Interviewer: The target is the MTH538 TIR-like domain from Flavobacteriales: MKYFVCYTIRDKEITFSLLQHYANFLKISGDVYIDLINNNSLDKQKRVFQELDQCDVLIIIETKNVYNSKWVELEINRALELKKEIVKISVKSILEKISNSNTFC

The starting antibody Fv is: VH: EVQLQQSGAELVRPGASVKLSCTTSGFSINNLFIHWVKQRPEQGLEWIGRLYPKEGDTKYDPKFQGKATITVDTSSNTAYLHLSSLTSEDTAVYYCDGLFGRPYGGYWGPGTSVTVSS VL: DIVMTQSPSSLTVTTGEKVTMTCKSSQSLLYKELDINLLTWYQQKPGQSPKLLIYWASKRASGVPDRFTGSGSGTDFTLSISGVQAEDLAVYYCQNRKGTVYTFGAGTKLELK

The predicted pose of the binder on its target:
Amino acid sequence: MKYFVCYTIRDKEITFSLLQHYANFLKISGDVYIDLINNNSLDKQKRVFQELDQCDVLIIIETKNVYNSKWVELEINRALELKKEIVKISVKSILEKISNSNTFC
Amino acid sequence: EVQLQQSGAELVRPGASVKLSCTTSGFSINNLFIHWVKQRPEQGLEWIGRLYPKEGDTKYDPKFQGKATITVDTSSNTAYLHLSSLTSEDTAVYYCDGLFGRPYGGYWGPGTSVTVSS
Amino acid sequence: DIVMTQSPSSLTVTTGEKVTMTCKSSQSLLYKELDINLLTWYQQKPGQSPKLLIYWASKRASGVPDRFTGSGSGTDFTLSISGVQAEDLAVYYCQNRKGTVYTFGAGTKLELK
């Protein structure tokens, strides 16, 4: 299972730490791409398209401004054209998953 | 700037075939969904089909099955529309459209005029 | 295939007036997972290629003046132009982006007095 994570840093609750913890949680069940963490390419847009095209699931972290981000819109439109599975998750749900994983380990 | 360039006007006889080209500059065609759209004189737009070059995946409007074939040469950044068995109904302007060549949506080529005349 | 029906076929107005045109689809264009409508509007000025105007039924493309407003959901969509300008002389097309065939409406021609 390969995950592509969409988010906007315009929303202050999206932090590098949140994204790192969520990536670690997702890595239990598959490969994960988060552009802020994983993209060290010289051509960052090309890398985003490559990872998006290869993903099985596009995950949108739903925050106030995520659907107003032009980069997220591009990622969503491309995923729709490719018929990718698209799922939404809130920051609260991410924090619950991270907390529950630590509790039951 | 990403630009789509299309081949020049074609004057062809009924029953012939024609191959129209659409070339991207400044951006790899492999990252675009290439759509072709037909517009007959003083008429509306008709979606012909699309190609996803990376996987060679094509979809066509059933009305154009057997009439139109969309191909790509990624080494030259060029997509092609092949039209066969031409009739007067094929007289139109044909547009290529790279819908995700910009972050916000499509980018249309200038169109190629095809005239089918006896 | 999803049939797209636009009305009226043409409008004649003066500059500064408000224009409203409609687009109806034979099937819902709502992508339920994201609550977005996969409906696109294009503007085609005389002698020019179509240009993207509105996507997701209500989002303006880059550089589109705010006098253009897309609205509607499901099967019923509206494009409005508040305070029509001379440069808005064009044919306006809607397109479905949800079906297997991305069908266009027949267009609404905007003419200015």
């Amino acid at each position: 299972m390969k995950y592509f994570v969409c988010y906007t840093i315009r929303d202050k609750e999206i932090t590098f730490s949140l994204l790192q913890h969520y990536a670690n949680f997702l890595k239990i069940s598959g490969d994960v791409y988060i552009d802020l963490i994983n993209n060290n390419s010289l051509d960052k847009q090309k890398r985003v398209f490559q990872e998006l095209d290869q993903c099985d699931v596009l995950i949108i972290i739903e925050t106030k401004n995520v659907y107003n981000s032009k980069w997220v819109e591009l990622e969503i439109n491309r995923a729709l054209e490719l018929k990718k599975e698209i799922v939404k998750i809130s920051v609260k749900s991410i924090l619950e998953k991270i907390s529950n994983s630590n509790t039951f380990c | 700037e990403v630009q789509l360039q299309q081949s020049g006007a074609e004057l062809v006889r009924p029953g012939a075939s024609v191959k129209l080209s659409c070339t991207t500059s400044g951006f790899s065609i492999n990252n675009l969904f290439i759509h072709w759209v037909k517009q007959r004189p003083e008429q509306g737009l008709e979606w012909i089909g699309r190609l996803y070059p990376k996987e060679g995946d094509t979809k066509y409007d059933p009305k154009f099955q057997g009439k139109a074939t969309i191909t790509v040469d990624t080494s030259s950044n060029t997509a092609y529309l092949h039209l066969s068995s031409l009739t007067s109904e094929d007289t139109a302007v044909y547009y290529c459209d790279g819908l995700f060549g910009r972050p916000y949506g499509g980018y249309w080529g200038p169109g190629t005029s095809v005239t089918v005349s006896s | 295939d999803i049939v797209m029906t636009q009305s009226p076929s043409s409008l004649t107005v003066t500059t500064g007036e408000k224009v409203t045109m409609t687009c109806k689809s034979s099937q819902s264009l709502l992508y339920k997972e994201l609550d977005i409508n996969l409906l696109t509007w294009y503007q085609q000025k005389p002698g020019q290629s179509p240009k993207l105007l509105i996507y997701w039924a209500s989002k303006r493309a880059s550089g589109v003046p705010d006098r253009f407003t897309g609205s509607g959901s499901g099967t019923d969509f509206t494009l409005s132009i508040s305070g029509v300008q001379a440069e808005d002389l064009a044919v306006y097309y809607c397109q479905n982006r949800k079906g297997t065939v991305y069908t266009f409406g027949a267009g609404t021609k905007l003419e200015l007095k």

Designer: All structures and effects described here are computational predictions, not measurements.

Interviewer: With each chain numbered sequentially, H: for heavy, L: for light and target residues unprefixed, what do H:N31E in CDR-H1 and H:R102L in CDR-H3 do?

Designer: Predicted binding is stronger, and this design becomes the template. H:Arg102 only grazes Leu74, whereas leucine rests against Asn77. H:Glu31 keeps the backbone hydrogen bond to Arg78 but leaves Phe49, which H:Phe100 now meets. A compact, uncharged side chain may suit the helix around Asn77, though either mutation could be responsible.

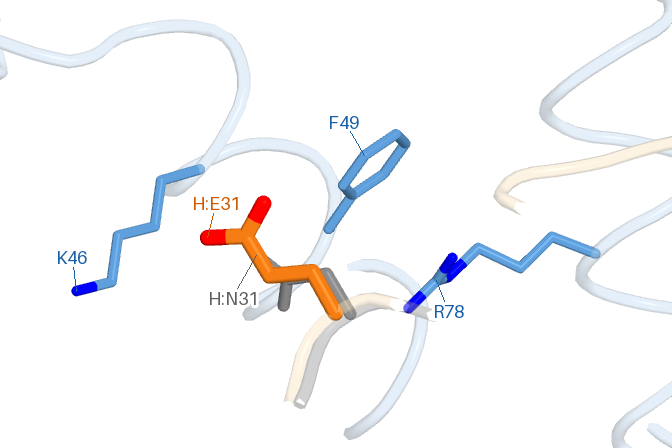
H:N31E is shown near Lys46, Phe49 and Arg78, with the old side chain gray, the new one orange and target residues blue. The close-ups each come from a single predicted structure, whose polar contacts are dashed; a bond that most other predictions lack is treated as absent in the text.

Interviewer: What about H:K59Y in CDR-H2 with H:F100W in CDR-H3?

Designer: The pair is predicted to be tolerated, without gain, so the template stays. Tyrosine removes a positive charge near Lys83 but hardly reaches that residue. Tryptophan repeats phenylalanine's contact with Phe49 and backbone hydrogen bond to Arg78, so the larger ring seems to add little.

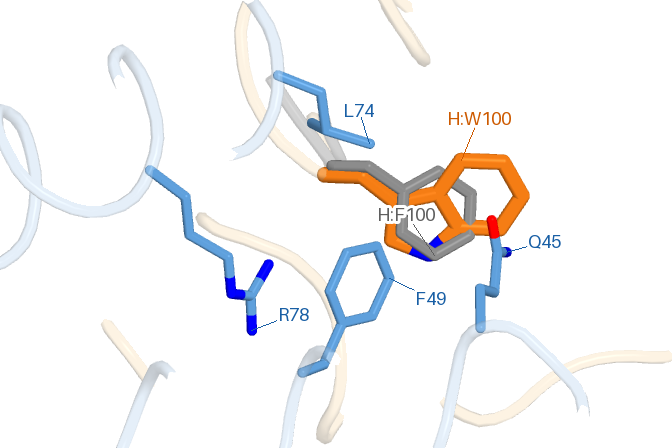
H:F100W is shown with target Gln45, Phe49, Leu74 and Arg78.

Interviewer: And H:N30T in CDR-H1, H:K54R in CDR-H2 and L:E33L in CDR-L1?

Designer: This design ranks higher, and all three carry forward. H:Arg54 forms a salt bridge with Asp53, where lysine merely brushes Gln50. L:Leu33 retains glutamate's backbone hydrogen bond to Lys88 and adds packing against Ile86 and Lys88, plausibly because this strand offers a nonpolar surface. Neither H:Asn30 nor H:Thr30 makes a lasting contact.

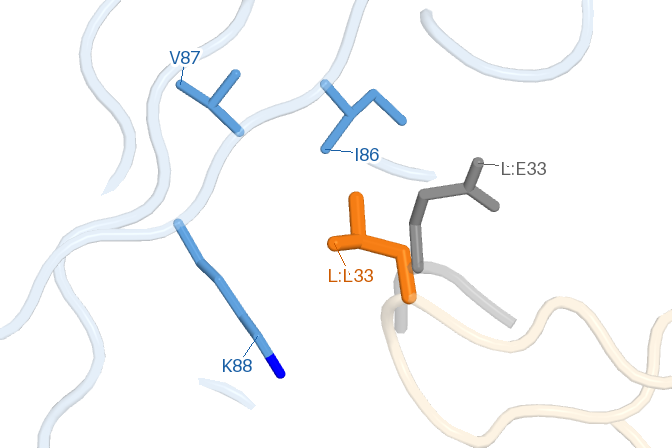
L:E33L is shown beside target Ile86, Val87 and Lys88.

Interviewer: How does L:L38F, in CDR-L1, fare alone?

Designer: Predicted binding is much weaker, so leucine stays. Phenylalanine presses against Leu80, which leucine only skims, while the backbone hydrogen bond between L:Arg60 and Lys70 disappears. These contacts do not explain so large a drop, but the ring may crowd the loop.

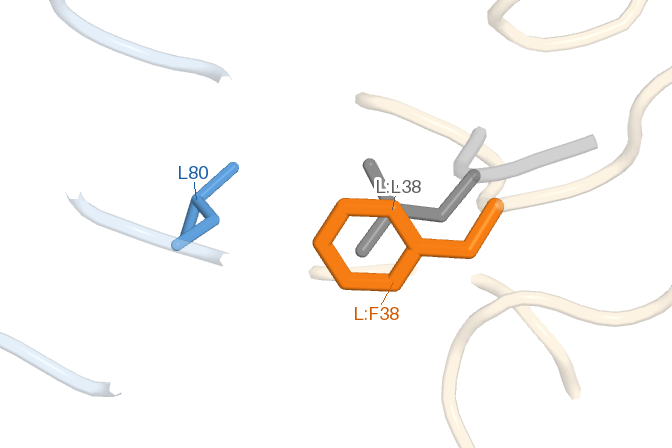
L:L38F is shown beside target Leu80.

Interviewer: What happens with H:E31M and, in CDR-L1, L:L34Y?

Designer: The design ranks lower and is set aside. Methionine keeps glutamate's contacts and adds Lys46. However, L:Leu34 nestles among Ile60, Tyr67 and Ile76, and tyrosine gives that up for a faint touch on Glu62. The heavy chain also loses a salt bridge to Glu81 and a hydrogen bond to Asp53. Tyrosine may fit the hydrophobic patch poorly, though its effect is not isolated.

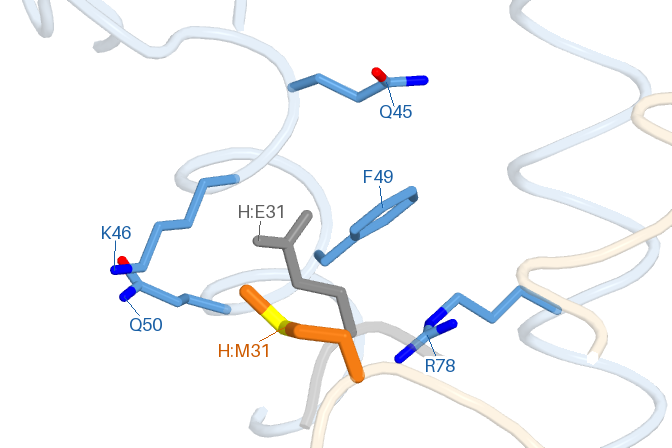
H:E31M is shown with target Gln45, Lys46, Phe49, Gln50 and Arg78.

Interviewer: What does H:K59W do by itself?

Designer: Predicted binding is about the same, and the template keeps lysine. Tryptophan removes the like charge beside Lys83 but finds no stable contact, and H:Arg50 now lies near Lys83 instead. As with tyrosine, removing this lysine brings no evident benefit.

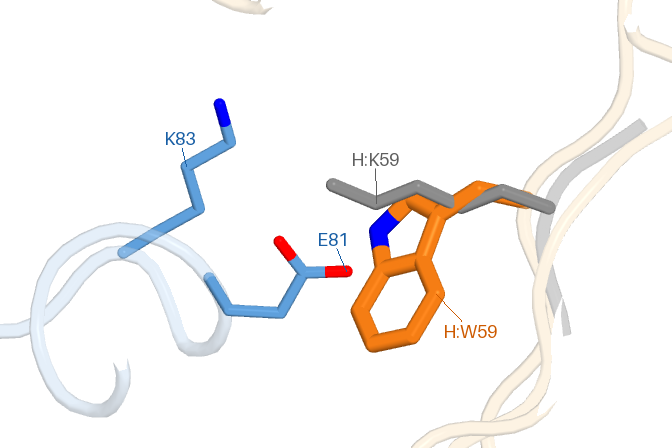
H:K59W is shown with target Glu81 and Lys83.

Interviewer: How about H:L102V with L:Y102I, in the two CDR3 loops?

Designer: Together they are predicted to be damaging, and neither is kept. H:Val102 preserves the backbone hydrogen bond to Asn77 but loses leucine's packing there. L:Tyr102 lies against Glu81 and hydrogen bonds to it, while isoleucine does neither. Both replacements have less reach, and either loss could matter.

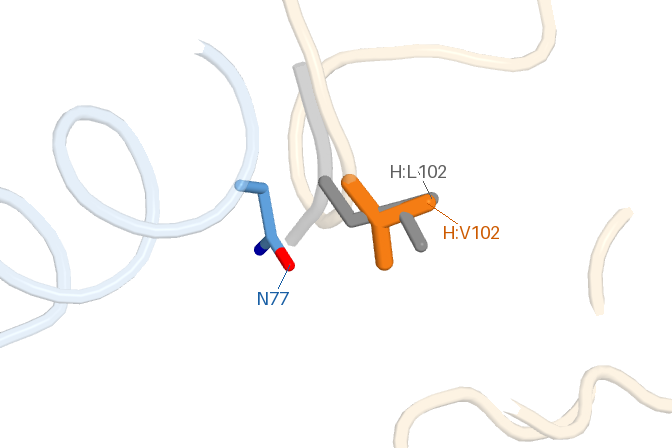
H:L102V is shown beside target Asn77.

Interviewer: What follows from H:Y52F in CDR-H2?

Designer: It is predicted to be advantageous and joins the template. The ring still lies against Asp53 and Leu82, although the hydrogen bond to Asp53 goes with the hydroxyl. H:Arg54 now settles against Gln50 and Asp53. Perhaps the hydroxyl is unnecessary once arginine pairs with that aspartate, and removing it makes room.

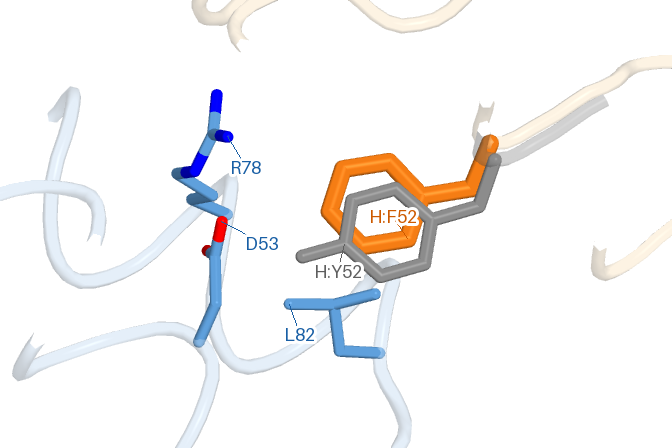
H:Y52F is shown with target Asp53, Arg78 and Leu82.

Interviewer: And H:Y104D in CDR-H3, with L:L33F and the framework mutation L:Y55F?

Designer: That design ranks lower, leaving the template unchanged. Aspartate gives up H:Tyr104's packing against Lys70 and Leu74. L:Phe55 still touches Glu73 but cannot make tyrosine's hydrogen bonds to Lys70 and Glu73. L:Phe33 adds Val87 to leucine's contacts. The losses along the helix may outweigh that addition, but the three effects cannot be separated.

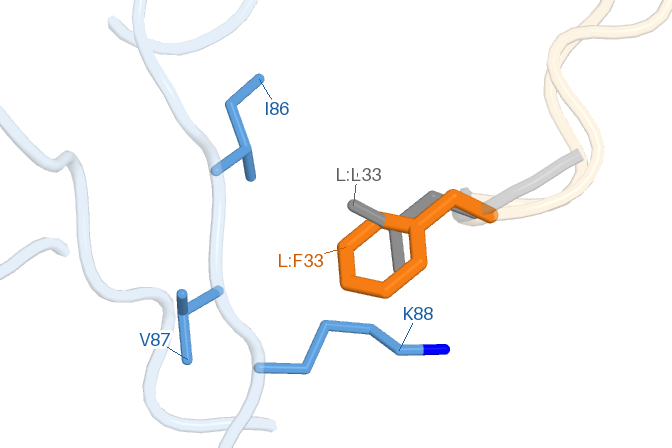
L:L33F is shown beside target Ile86, Val87 and Lys88.

Interviewer: What about H:G101M and H:P103V in CDR-H3, together with L:L34G?

Designer: Predicted binding is far weaker, and none carries forward. Glycine has no side chain to replace L:Leu34 against Ile60, Tyr67, Ile76 and Lys88. H:Met101 loses even glycine's glancing contacts, and H:Val103 keeps Leu74 but loses Glu73. Exchanging glycines and a proline may also reshape both loops.

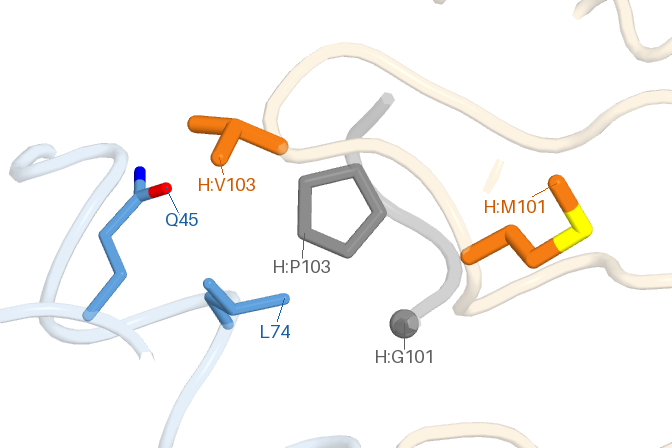
H:P103V and H:G101M are shown with target Gln45 and Leu74, the old binder laid onto the new pose.

Interviewer: How do H:F27T in CDR-H1, L:L34V and L:K59V in CDR-L2 turn out?

Designer: The combination ranks lower, so the template holds. L:Val34 retains only Tyr67 among leucine's partners. L:Val59 loses lysine's salt bridge to Glu73 and its hydrogen bond to the Tyr67 backbone. H:Phe27 has only a marginal contact with Gln45 to lose, so the light chain mutations seem the likelier causes.

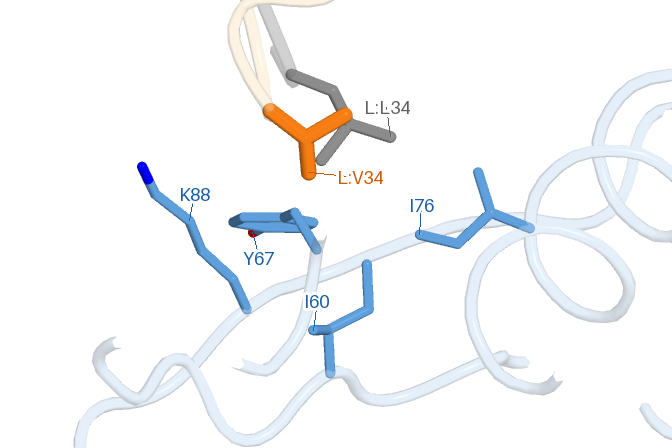
L:L34V is shown with target Ile60, Tyr67, Ile76 and Lys88.

Interviewer: What do H:D57S in CDR-H2 and H:L99T in CDR-H3 do?

Designer: Predicted binding is stronger, making this the template. Neither position holds a contact with the target before or after, so the effect is probably indirect. H:Arg50 gains packing against Glu81 and H:Leu102 against Leu80, while H:Leu102 loses its backbone hydrogen bond to Asn77 and H:Pro103 leaves Glu73 and Leu74. That exchange does not clearly explain the gain.

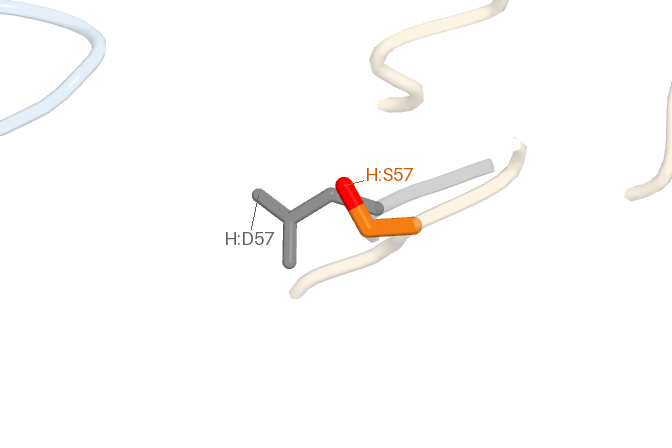
H:D57S is shown with no target residue close enough to be drawn.

Interviewer: And H:R50N in CDR-H2 with L:W56Y in CDR-L2?

Designer: The pair is predicted to be damaging and is dropped. Asparagine loses arginine's packing and salt bridge with Glu81, although L:Arg97 picks up a bridge there. Tyrosine keeps the hydrogen bond to Asn77 but not tryptophan's broad contact with Glu73, Ile76 and Asn77. The charge, the larger ring or both may be needed.

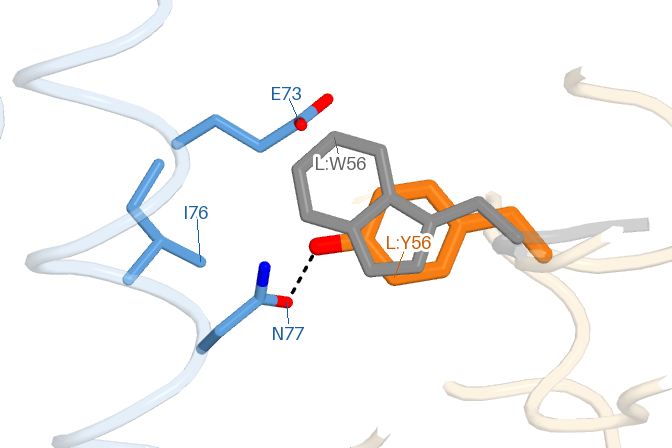
L:W56Y is shown with target Glu73, Ile76 and Asn77.

Interviewer: What happens when H:F33L in CDR-H1 accompanies L:L38F?

Designer: The design ranks far lower, and the template stands. H:Phe33 spans Arg78, Glu81 and Leu82, but leucine reaches only Glu81, and the H:Arg50 salt bridge disappears. L:Phe38 again meets Leu80. Since L:L38F alone is predicted to be very damaging in an earlier template, the cost of H:F33L is uncertain.

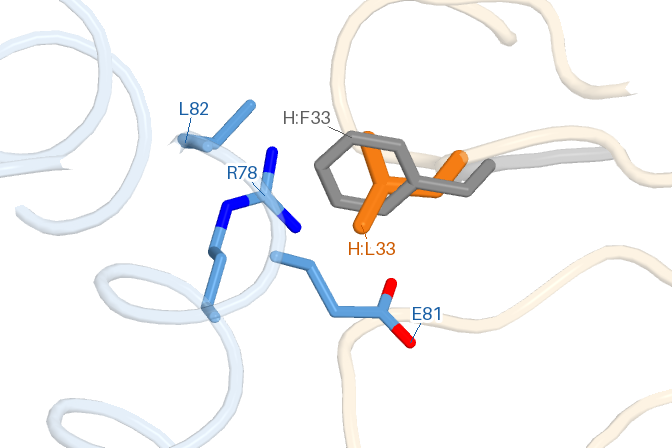
H:F33L is shown with target Arg78, Glu81 and Leu82.

Interviewer: What about L:L33E, which restores the starting residue?

Designer: Predicted binding is weaker, so leucine remains. The backbone hydrogen bond to Lys88 survives, but packing against Ile86 and Lys88 goes, and H:Leu102 loses contact with Leu80 and Glu81. This single mutation supports the idea that leucine's nonpolar side chain contributes in its own right.

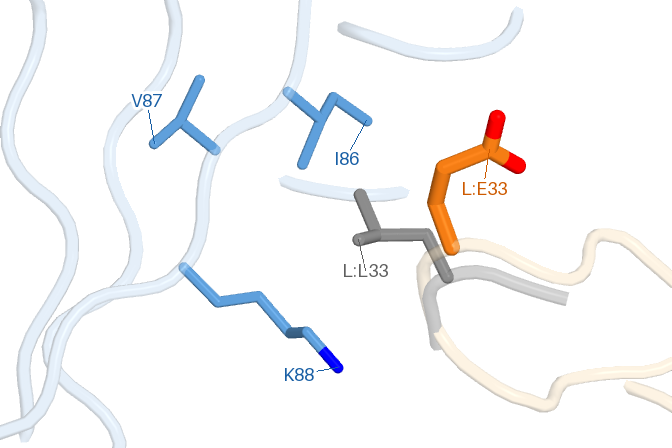
L:L33E is shown beside target Ile86, Val87 and Lys88.

Interviewer: Which design is best overall?

Designer: The template carrying H:N30T, H:N31E, H:Y52F, H:K54R, H:D57S, H:L99T, H:R102L and L:E33L ranks far higher than the start, with a confidently predicted interface. Its sequence is: VH: EVQLQQSGAELVRPGASVKLSCTTSGFSITELFIHWVKQRPEQGLEWIGRLFPREGSTKYDPKFQGKATITVDTSSNTAYLHLSSLTSEDTAVYYCDGTFGLPYGGYWGPGTSVTVSS VL: DIVMTQSPSSLTVTTGEKVTMTCKSSQSLLYKLLDINLLTWYQQKPGQSPKLLIYWASKRASGVPDRFTGSGSGTDFTLSISGVQAEDLAVYYCQNRKGTVYTFGAGTKLELK

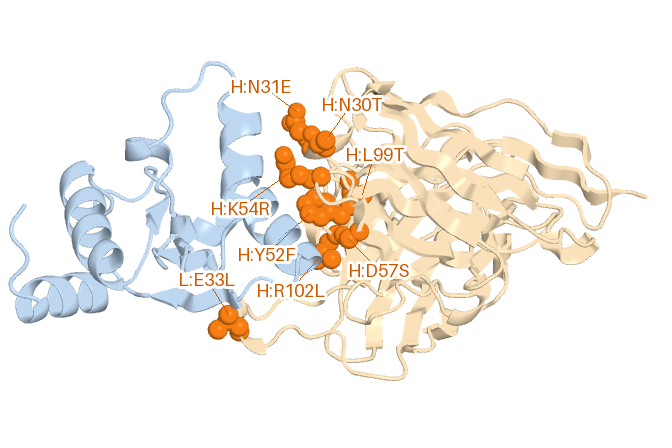
The final complex is shown with the target pale blue, the binder pale orange and side chains that differ from the start as orange spheres.

Interviewer: What does this target want from a binder?

Designer: The predictions favor covering the helix from Lys70 to Leu82 with large aromatic or nonpolar side chains: H:Phe33, H:Phe100, H:Leu102, H:Tyr104 and L:Trp56. They also favor positive charges or hydrogen bond donors at the target's acidic residues, with H:Arg54 at Asp53, H:Arg50 and L:Tyr102 at Glu81, and L:Tyr55 and L:Lys59 at Glu73. L:Leu34 appears to suit the patch around Ile60, Tyr67 and Ile76, since designs with tyrosine, valine or glycine there all rank lower. Those preferences come from combined mutations, so individual credit is tentative.

Single mutations give firmer predicted support for nonpolar L:Leu33 beside Ile86 and Lys88, and for H:Phe52 over tyrosine. The predictions argue against phenylalanine in place of L:Leu38 and against trimming the side chains that cover the helix, and they show no reward for an aromatic residue in place of H:Lys59.